The target, a putative peptidase from a viral metagenome (possibly a single domain of it): MRLSEQQSDFLWMVYELLGFVRQIFFNPADHFIKDKHLKVTSWTRGPEEQKQLVDEGFSWTLNSKHLSGLAIDFIIIEKGQAVFESAIYGMMGTYWEDMGGIWGGNWKKRDVFHFEYNLKKRQVFLKEDAKDPFNY

The starting binder, a 120-residue nanobody: QVQLQESGGGLVQAGGSLRLSCAASGSISSNNIMGWYRQAPGKQRELLASIYRTIPFGYADSVKDRFTISRDNAKNTVYLQINSLKPEDTAVYYCNSRRLRRAGSADDYWGQGTQVTVSS

The two are predicted to dock like this:
């Protein structure tokens, strides 16, 4: 699969994740999302930016999926404040990995904000998803 | 089709406790968001708590330290433990299953409700 096809599939995975988070934030009784926001803090990076993050201790590798546009970082904002600890990150991570993604929250160097593409896992998911007679 | 049946309501004195159950008939995807709501006469339906898989979230401030949502996936059942009950907790309590669809949409399925009445 070409890199551009992986990047396109990654974008559709992000779309599904955003839909999930919207449903976590949504109160159907009020028909309104109140005081909860999701913010992208990083998507595609250049090599010089990645090197600086490694040099400053914010990243562990010069070979990040952000370089190929196959990773995205999110932060949750509640009542105007960044939220660094929330069960919602774990819910997002579980949902993302069920779609064949890799969530940084399960890494030894834990990064709950990081969501990335994995071609092999994604191909397994798409094959199994096609078998589901209730494929939604 | 998902069908939801609430049980465990009843009459209880203030300060008492009840455990509400929501049994699902049919298949519920592990990606469904389950929730407990209540509606008192003349008021709008209020979200009390939600659960995704086994992770509780979204507790209403009015119930945050008194109510606990939980889920037994083996029994396909969601529970709401309601403690330190007050007369203002008197309402019909509803279970909801929110099925996530592709393209960021969802379908809601509701139970018929169970009455909780708290006497002073």
């Amino acid at each position: 699969m070409r890199l551009s096809e992986q990047q396109s599939d990654f974008l559709w995975m992000v779309y599904e994740l955003l839909g999930f988070v919207r449903q976590i934030f949504f109160n159907p009784a009020d028909h309104f999302i109140k005081d909860k926001h999701l913010k992208v803090t990083s998507w595609t990076r250049g090599p010089e930016e990645q090197k600086q993050l490694v040099d400053e201790g914010f990243s562990w590798t010069l070979n990040s999926k952000h370089l190929s546009g196959l990773a995205i970082d999110f932060i949750i904002i509640e009542k105007g404040q960044a939220v660094f600890e929330s069960a919602i990150y774990g819910m997002m991570g579980t949902y993302w990995e069920d779609m064949g993604g890799i969530w940084g929250g399960n890494w030894k160097k834990r990064d709950v904000f990081h969501f990335e593409y994995n071609l092999k896992k994604r191909q397994v998911f798409l094959k199994e998803d096609a078998k589901d007679p209730f494929n939604y | 089709q998902v069908q939801l049946q609430e049980s465990g309501g009843g009459l209880v004195q203030a300060g008492g406790s009840l455990r509400l159950s929501c049994a699902a008939s049919g298949s519920i995807s592990s990606n469904n968001i389950m929730g407990w709501y209540r509606q008192a006469p003349g008021k709008q339906r209020e979200l009390l708590a939600s659960i995704y898989r086994t992770i509780p979230f979204g507790y209403a401030d009015s119930v945050k330290d008194r109510f606990t949502i939980s889920r037994d996936n083996a029994k396909n059942t969601v529970y709401l433990q309601i403690n330190s009950l007050k007369p203002e907790d008197t309402a019909v309590y509803y279970c909801n299953s929110r099925r996530l669809r592709r393209a960021g949409s969802a379908d809601d399925y509701w139970g018929q409700g169970t009455q909780v009445t708290v006497s002073s």

The site was largely helical. It combined a hydrophobic patch (Phe20, Ile24, Met91) with polar Gln23 and acidic Asp98, flanked by a loop carrying Phe26, Pro28 and Ala29. The nanobody's CDR2 covered the patch, while CDR3 gathered around Gln23. Residues are numbered sequentially along each chain, not by an antibody scheme.

Nothing here was measured: the structures were predicted, and every effect on binding was a computational judgment of the modelled interface.

## Mutant 1: positions 30 and 102

Changing Ser30 to Lys in CDR1 and Arg102 to Ser in CDR3 was predicted to be beneficial. Ser30 had no stable contact, whereas the longer, positive lysine formed a salt bridge with the target's Asp98. Ser102 gave up arginine's salt bridge to Asp129, hydrogen bond to Asn135 and packing against Tyr136 on the target. The new bridge may have outweighed those losses, but neither edit was tested alone. Both were carried forward.

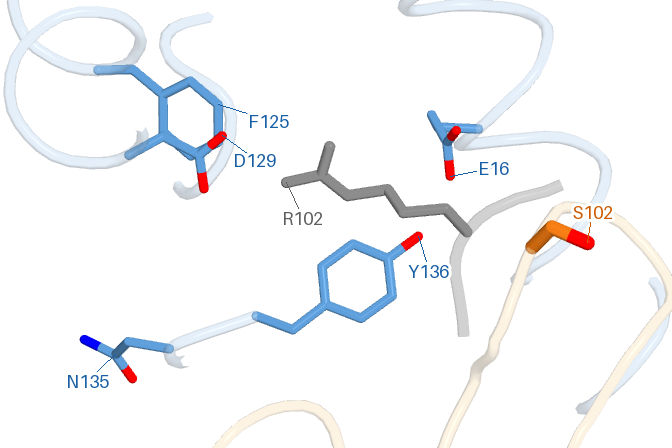
Arg102 to Ser near the target's Glu16, Phe125, Asp129, Asn135 and Tyr136, with the old side chain gray, the new one orange and target residues blue. Each close-up shows one of several predicted models, with close polar atoms joined by dashes; some don't hold up in repeat predictions, and the text doesn't count them.

## Mutant 2: positions 101 and 105

Arg101 to Tyr with Ser105 to Thr, both in CDR3, was predicted to be neutral. Position 101, previously unengaged, gained a backbone hydrogen bond to the target's Tyr136, while position 105 lost its faint touch on Gln23. Small gains and losses may have cancelled, and the best design so far stayed unchanged.

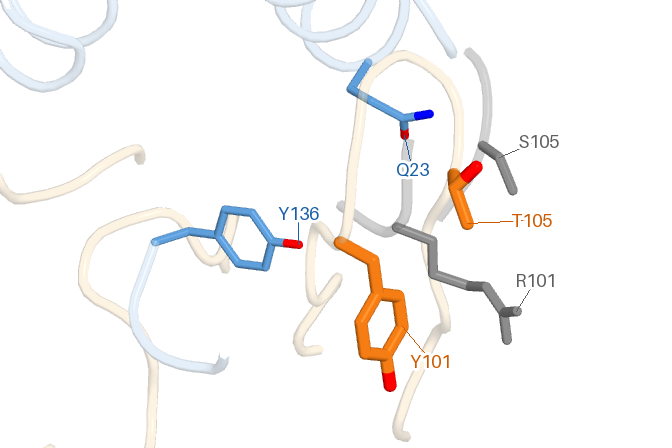
Arg101 to Tyr and Ser105 to Thr, with the target's Gln23 and Tyr136.

## Mutant 3: positions 98 and 101

The combination of Arg98 to Leu and Arg101 to Tyr ranked worse. The binder's Arg98, in CDR3, had hydrogen-bonded to the target's Gln23 and lain against Phe26 and Pro28. Leucine, shorter and nonpolar, only packed against Gln23, and neither residue at 101 held a contact. The losses made position 98 the likelier cause, though the pairing left that unproven.

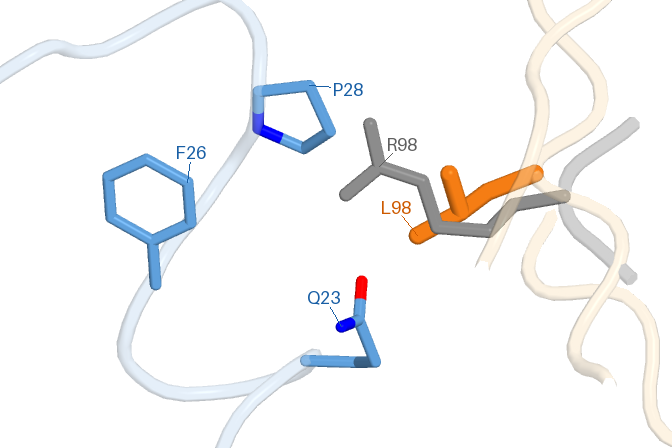
Arg98 to Leu beside the target's Gln23, Phe26 and Pro28.

## Mutant 4: position 98

On its own, Arg98 to His underperformed in silico. Histidine kept the packing against the target's Pro28 and made a backbone hydrogen bond to Gln23, but lost Phe26. Its small ring was probably too short to cover the surface that arginine had spanned.

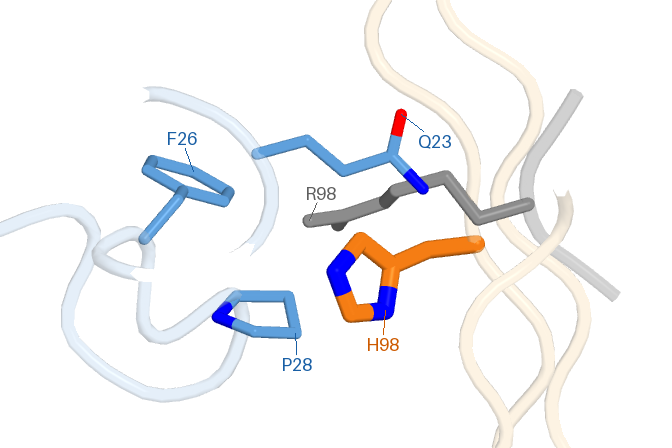
Arg98 to His beside the target's Gln23, Phe26 and Pro28.

## Mutant 5: position 53

Arg53 to Leu, in CDR2, was predicted to be deleterious. Arginine had rested against the target's Thr94 and formed a salt bridge with Asp98. Leucine only grazed Thr94 and had no charge to offer, which suggested that Lys30 alone was not the best partner this acidic spot could have.

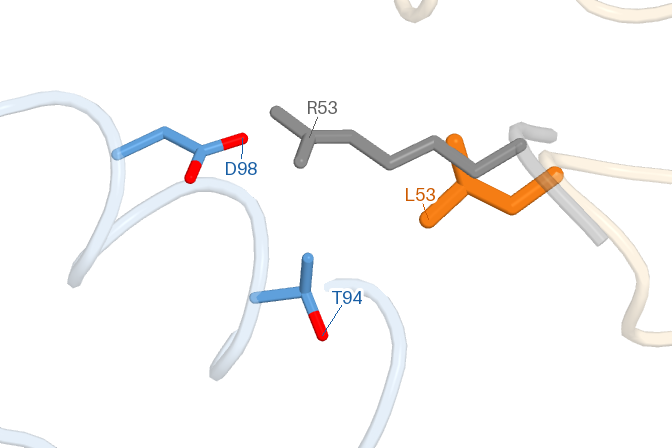
Arg53 to Leu with the target's Thr94 and Asp98.

## Mutant 6: position 98

Arg98 to Tyr outperformed the best design so far in silico and was carried forward. Like arginine, tyrosine lay against the target's Phe26 and Pro28, but it also packed against Gln23 and hydrogen-bonded to the backbone of both Gln23 and Phe26. A broad ring tipped with a hydroxyl seemed well suited to a spot that mixed nonpolar side chains with exposed backbone.

Nearby, the binder's Asn31 and Arg99 gained hydrogen bonds to Gln23, and framework Arg45 reached the target's Ala29, although Leu100 left the target's Phe20.

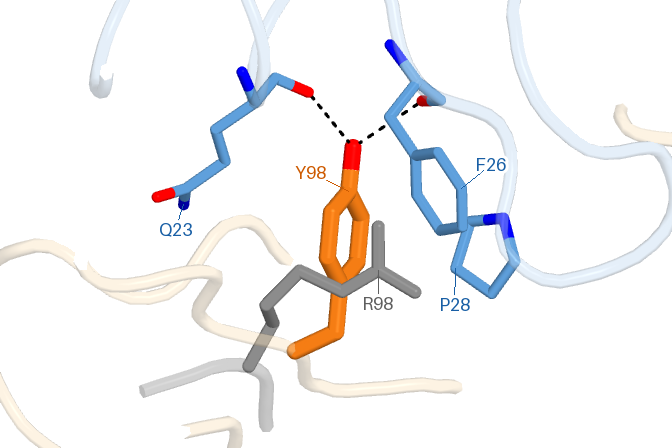
Arg98 to Tyr beside the target's Gln23, Phe26 and Pro28.

## Mutant 7: positions 57 and 103

Together, Phe57 to Ile in CDR2 and Ala103 to Gly in CDR3 ranked far worse. Isoleucine still met the target's Ile24 and Met91, and glycine lost only a light touch on Tyr15. Yet the binder shifted, pulling its framework Tyr37 off the target's Pro28 and Ala29. A smaller side chain on the patch or a more flexible CDR3 could have been responsible, but the local contacts did not settle it.

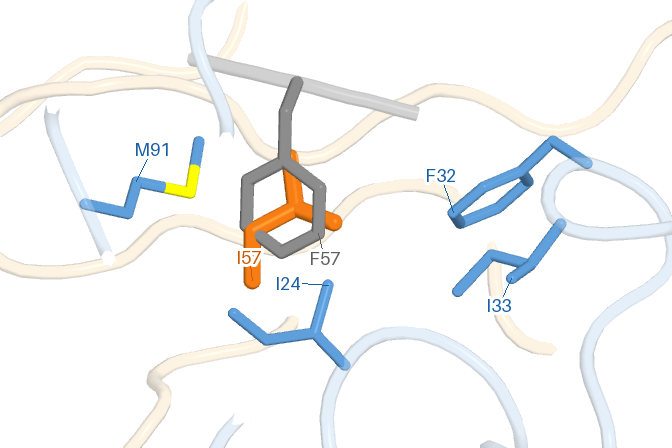
Phe57 to Ile with the target's Ile24, Phe32, Ile33 and Met91.

## Mutant 8: positions 28 and 100

Ile28 to Val in CDR1, paired with Leu100 to Ile in CDR3, underperformed in silico. The binder's position 28 had no lasting contact either way. Ile100 kept a backbone hydrogen bond to the target's Gln23 but lost leucine's packing against Gln23 and Phe26. Isoleucine branches closer to the backbone than leucine does, and that shape may have fitted less well.

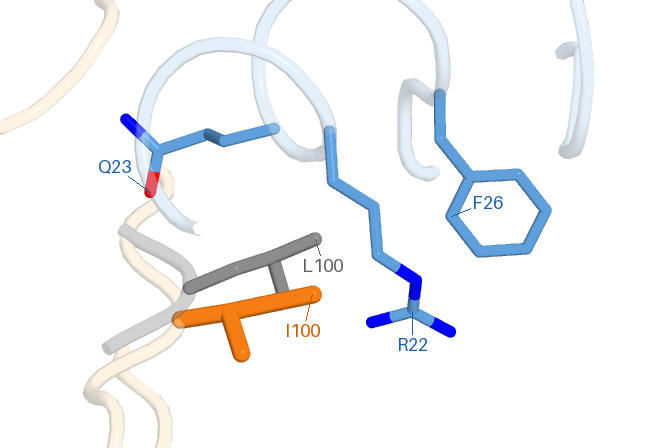
Leu100 to Ile with the target's Arg22, Gln23 and Phe26.

## Mutant 9: position 98

Tyr98 to Lys was predicted to be strongly deleterious. Tyrosine's hydrogen bonds and packing across the target's Gln23, Phe26 and Pro28 dwindled to a brush with Gln23, and the binder moved. Arginine had been workable here, so positive charge alone was evidently not enough. Lysine lacks the flat end that arginine and tyrosine can lay against a surface.

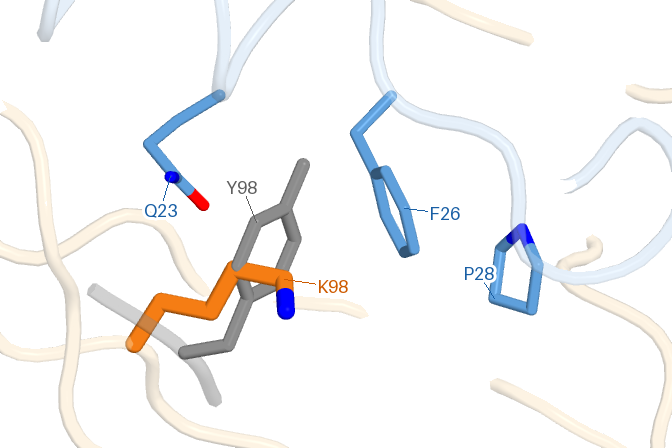
Tyr98 to Lys beside the target's Gln23, Phe26 and Pro28.

## Mutant 10: positions 32 and 108

Asn32 to Ser in CDR1 and Asp108 to Asn in CDR3 ranked better, and both were carried forward. Before and after, position 32 only skimmed the target's Gln23, and position 108 its Pro28. Elsewhere, framework Trp110 gained packing against the target's Ala29, while Arg99 lost a hydrogen bond to the target's Tyr95. Removing a negative charge beside a nonpolar loop might have helped, but the contacts offered no clear explanation.

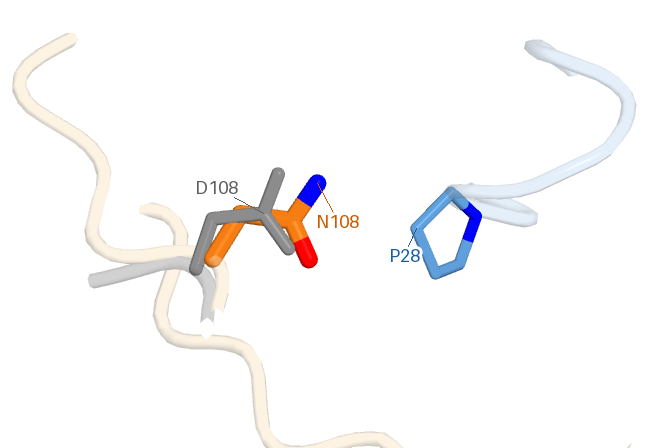
Asp108 to Asn next to the target's Pro28.

## Mutant 11: positions 52 and 99

With Tyr52 to Arg in CDR2 and Arg99 to Gln in CDR3, the design ranked far worse. Tyr52 had covered the target's Phe20, Met91 and Thr94, and Arg99 had hydrogen-bonded to Gln23. The mutant could not be placed reliably, leaving no new contacts to read. Putting a charge on the hydrophobic patch was a plausible cause, though either edit could have contributed.

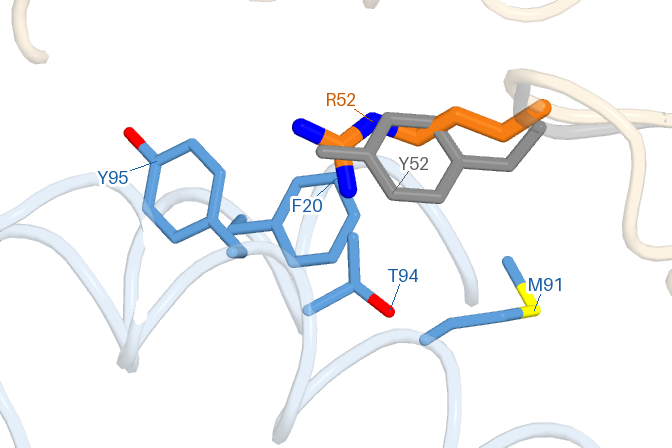
Tyr52 to Arg, overlaid on the earlier design's pose, with the target's Phe20, Met91, Thr94 and Tyr95.

## Mutant 12: positions 96 and 99

Asn96 to Thr plus Arg99 to Tyr, both in CDR3, underperformed badly in silico. Thr96 lost a marginal contact with the target's Pro28, and Tyr99 traded arginine's hydrogen bond to Gln23 for a glancing touch. The binder shifted, and its Tyr37 and Trp110 both came off Pro28. Arginine's long reach may have mattered, but it was never replaced in isolation.

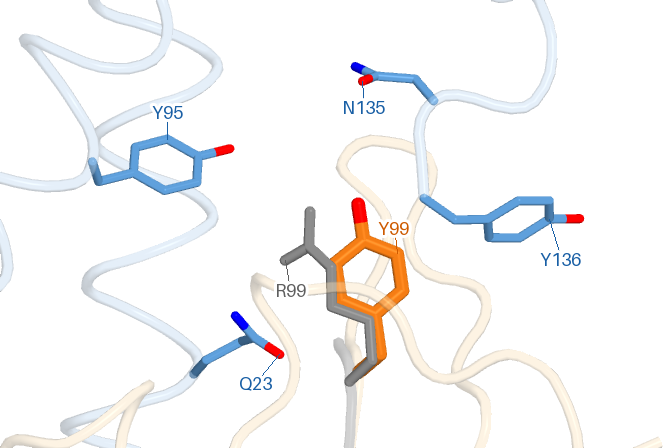
Arg99 to Tyr with the target's Gln23, Tyr95, Asn135 and Tyr136.

## Mutant 13: positions 29 and 98

A large drop in rank followed Ser29 to Arg in CDR1 with Tyr98 to Phe. Ser29 had only grazed the target's Phe134, while Tyr98 had bonded to the backbone of Gln23 and Phe26. No dependable binding pose emerged. Phenylalanine lacks tyrosine's hydroxyl, so lost hydrogen bonding was one explanation, and crowding by the bulky new arginine was another.

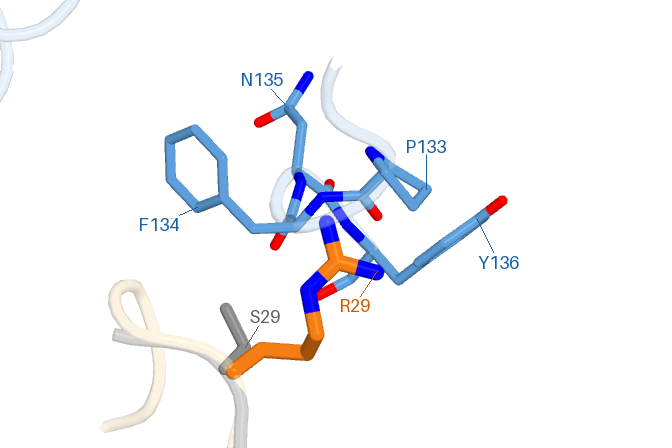
Ser29 to Arg, overlaid on the earlier design's pose, with the target's Pro133, Phe134, Asn135 and Tyr136.

## Mutant 14: positions 30 and 100

Lys30 to Arg alongside Leu100 to Phe was predicted to be deleterious. Arg30 preserved the salt bridge with the target's Asp98 but lost lysine's packing against Phe134. Phe100 met the target's Arg22, Gln23 and Phe26 as leucine had, adding a backbone hydrogen bond to Gln23, while the binder's Ser102 lost its packing against the target's Tyr15. The larger residues may have nudged the loops out of place.

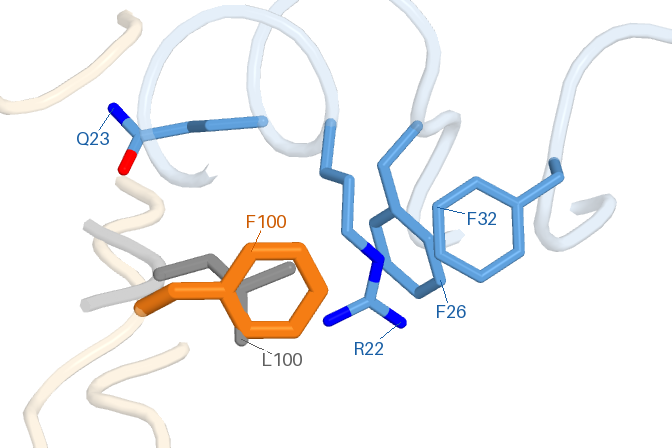
Leu100 to Phe with the target's Arg22, Gln23, Phe26 and Phe32.

## Mutant 15: position 52

Tyr52 to Ile ranked far worse. In place of tyrosine's packing across the target's Phe20, Met91 and Thr94, the prediction gave no trustworthy pose at all. Isoleucine is hydrophobic, so greasiness alone did not seem to suffice. Taken with the arginine variant, this pointed to a need for tyrosine's broad ring.

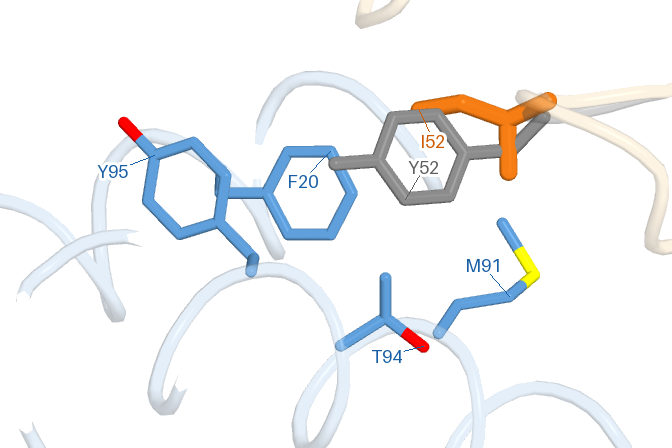
Tyr52 to Ile, overlaid on the earlier design's pose, with the target's Phe20, Met91, Thr94 and Tyr95.

## What the target wanted

The best design overall was mutant 10: QVQLQESGGGLVQAGGSLRLSCAASGSISKNSIMGWYRQAPGKQRELLASIYRTIPFGYADSVKDRFTISRDNAKNTVYLQINSLKPEDTAVYYCNSYRLRSAGSADNYWGQGTQVTVSS

It carried Ser30 to Lys, Asn32 to Ser, Arg98 to Tyr, Arg102 to Ser and Asp108 to Asn. It ranked far better than the start, with a confidently predicted interface.

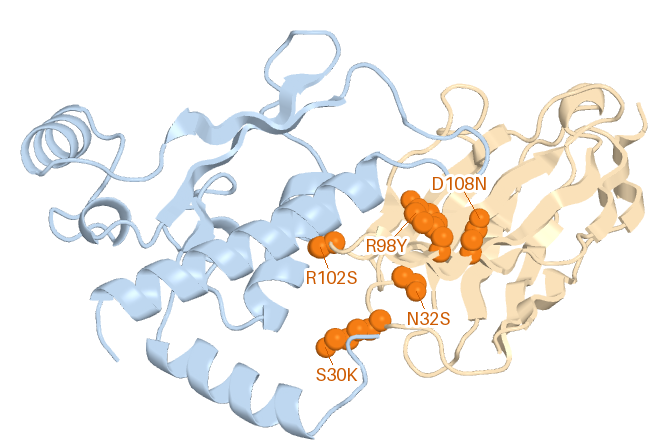
The whole final complex, with the target pale blue, the binder pale orange and side chains that differ from the start as orange spheres.

The predictions favored two tyrosines on the binder, each supported by single edits. Tyr52 covered the target's hydrophobic patch, with Ile55 and Phe57 beside it. Tyr98 spanned the target's Gln23, Phe26 and Pro28, apparently combining a flat packing surface with hydrogen bonds to the backbone.

Around these, the predictions favored positive side chains facing the target's Asp98, clearly for Arg53 and more tentatively for Lys30. Paired edits also argued for keeping Phe57 on the patch, and Arg99 and Leu100 against the target's Gln23. Framework Tyr37, Arg45 and Trp110 completed the interface along the target's Pro28 and Ala29 loop.

The changes to avoid, by these predictions, were giving up the aromatic ring at binder position 52, swapping Arg53 for a nonpolar residue, and placing a shorter side chain or a lysine at 98.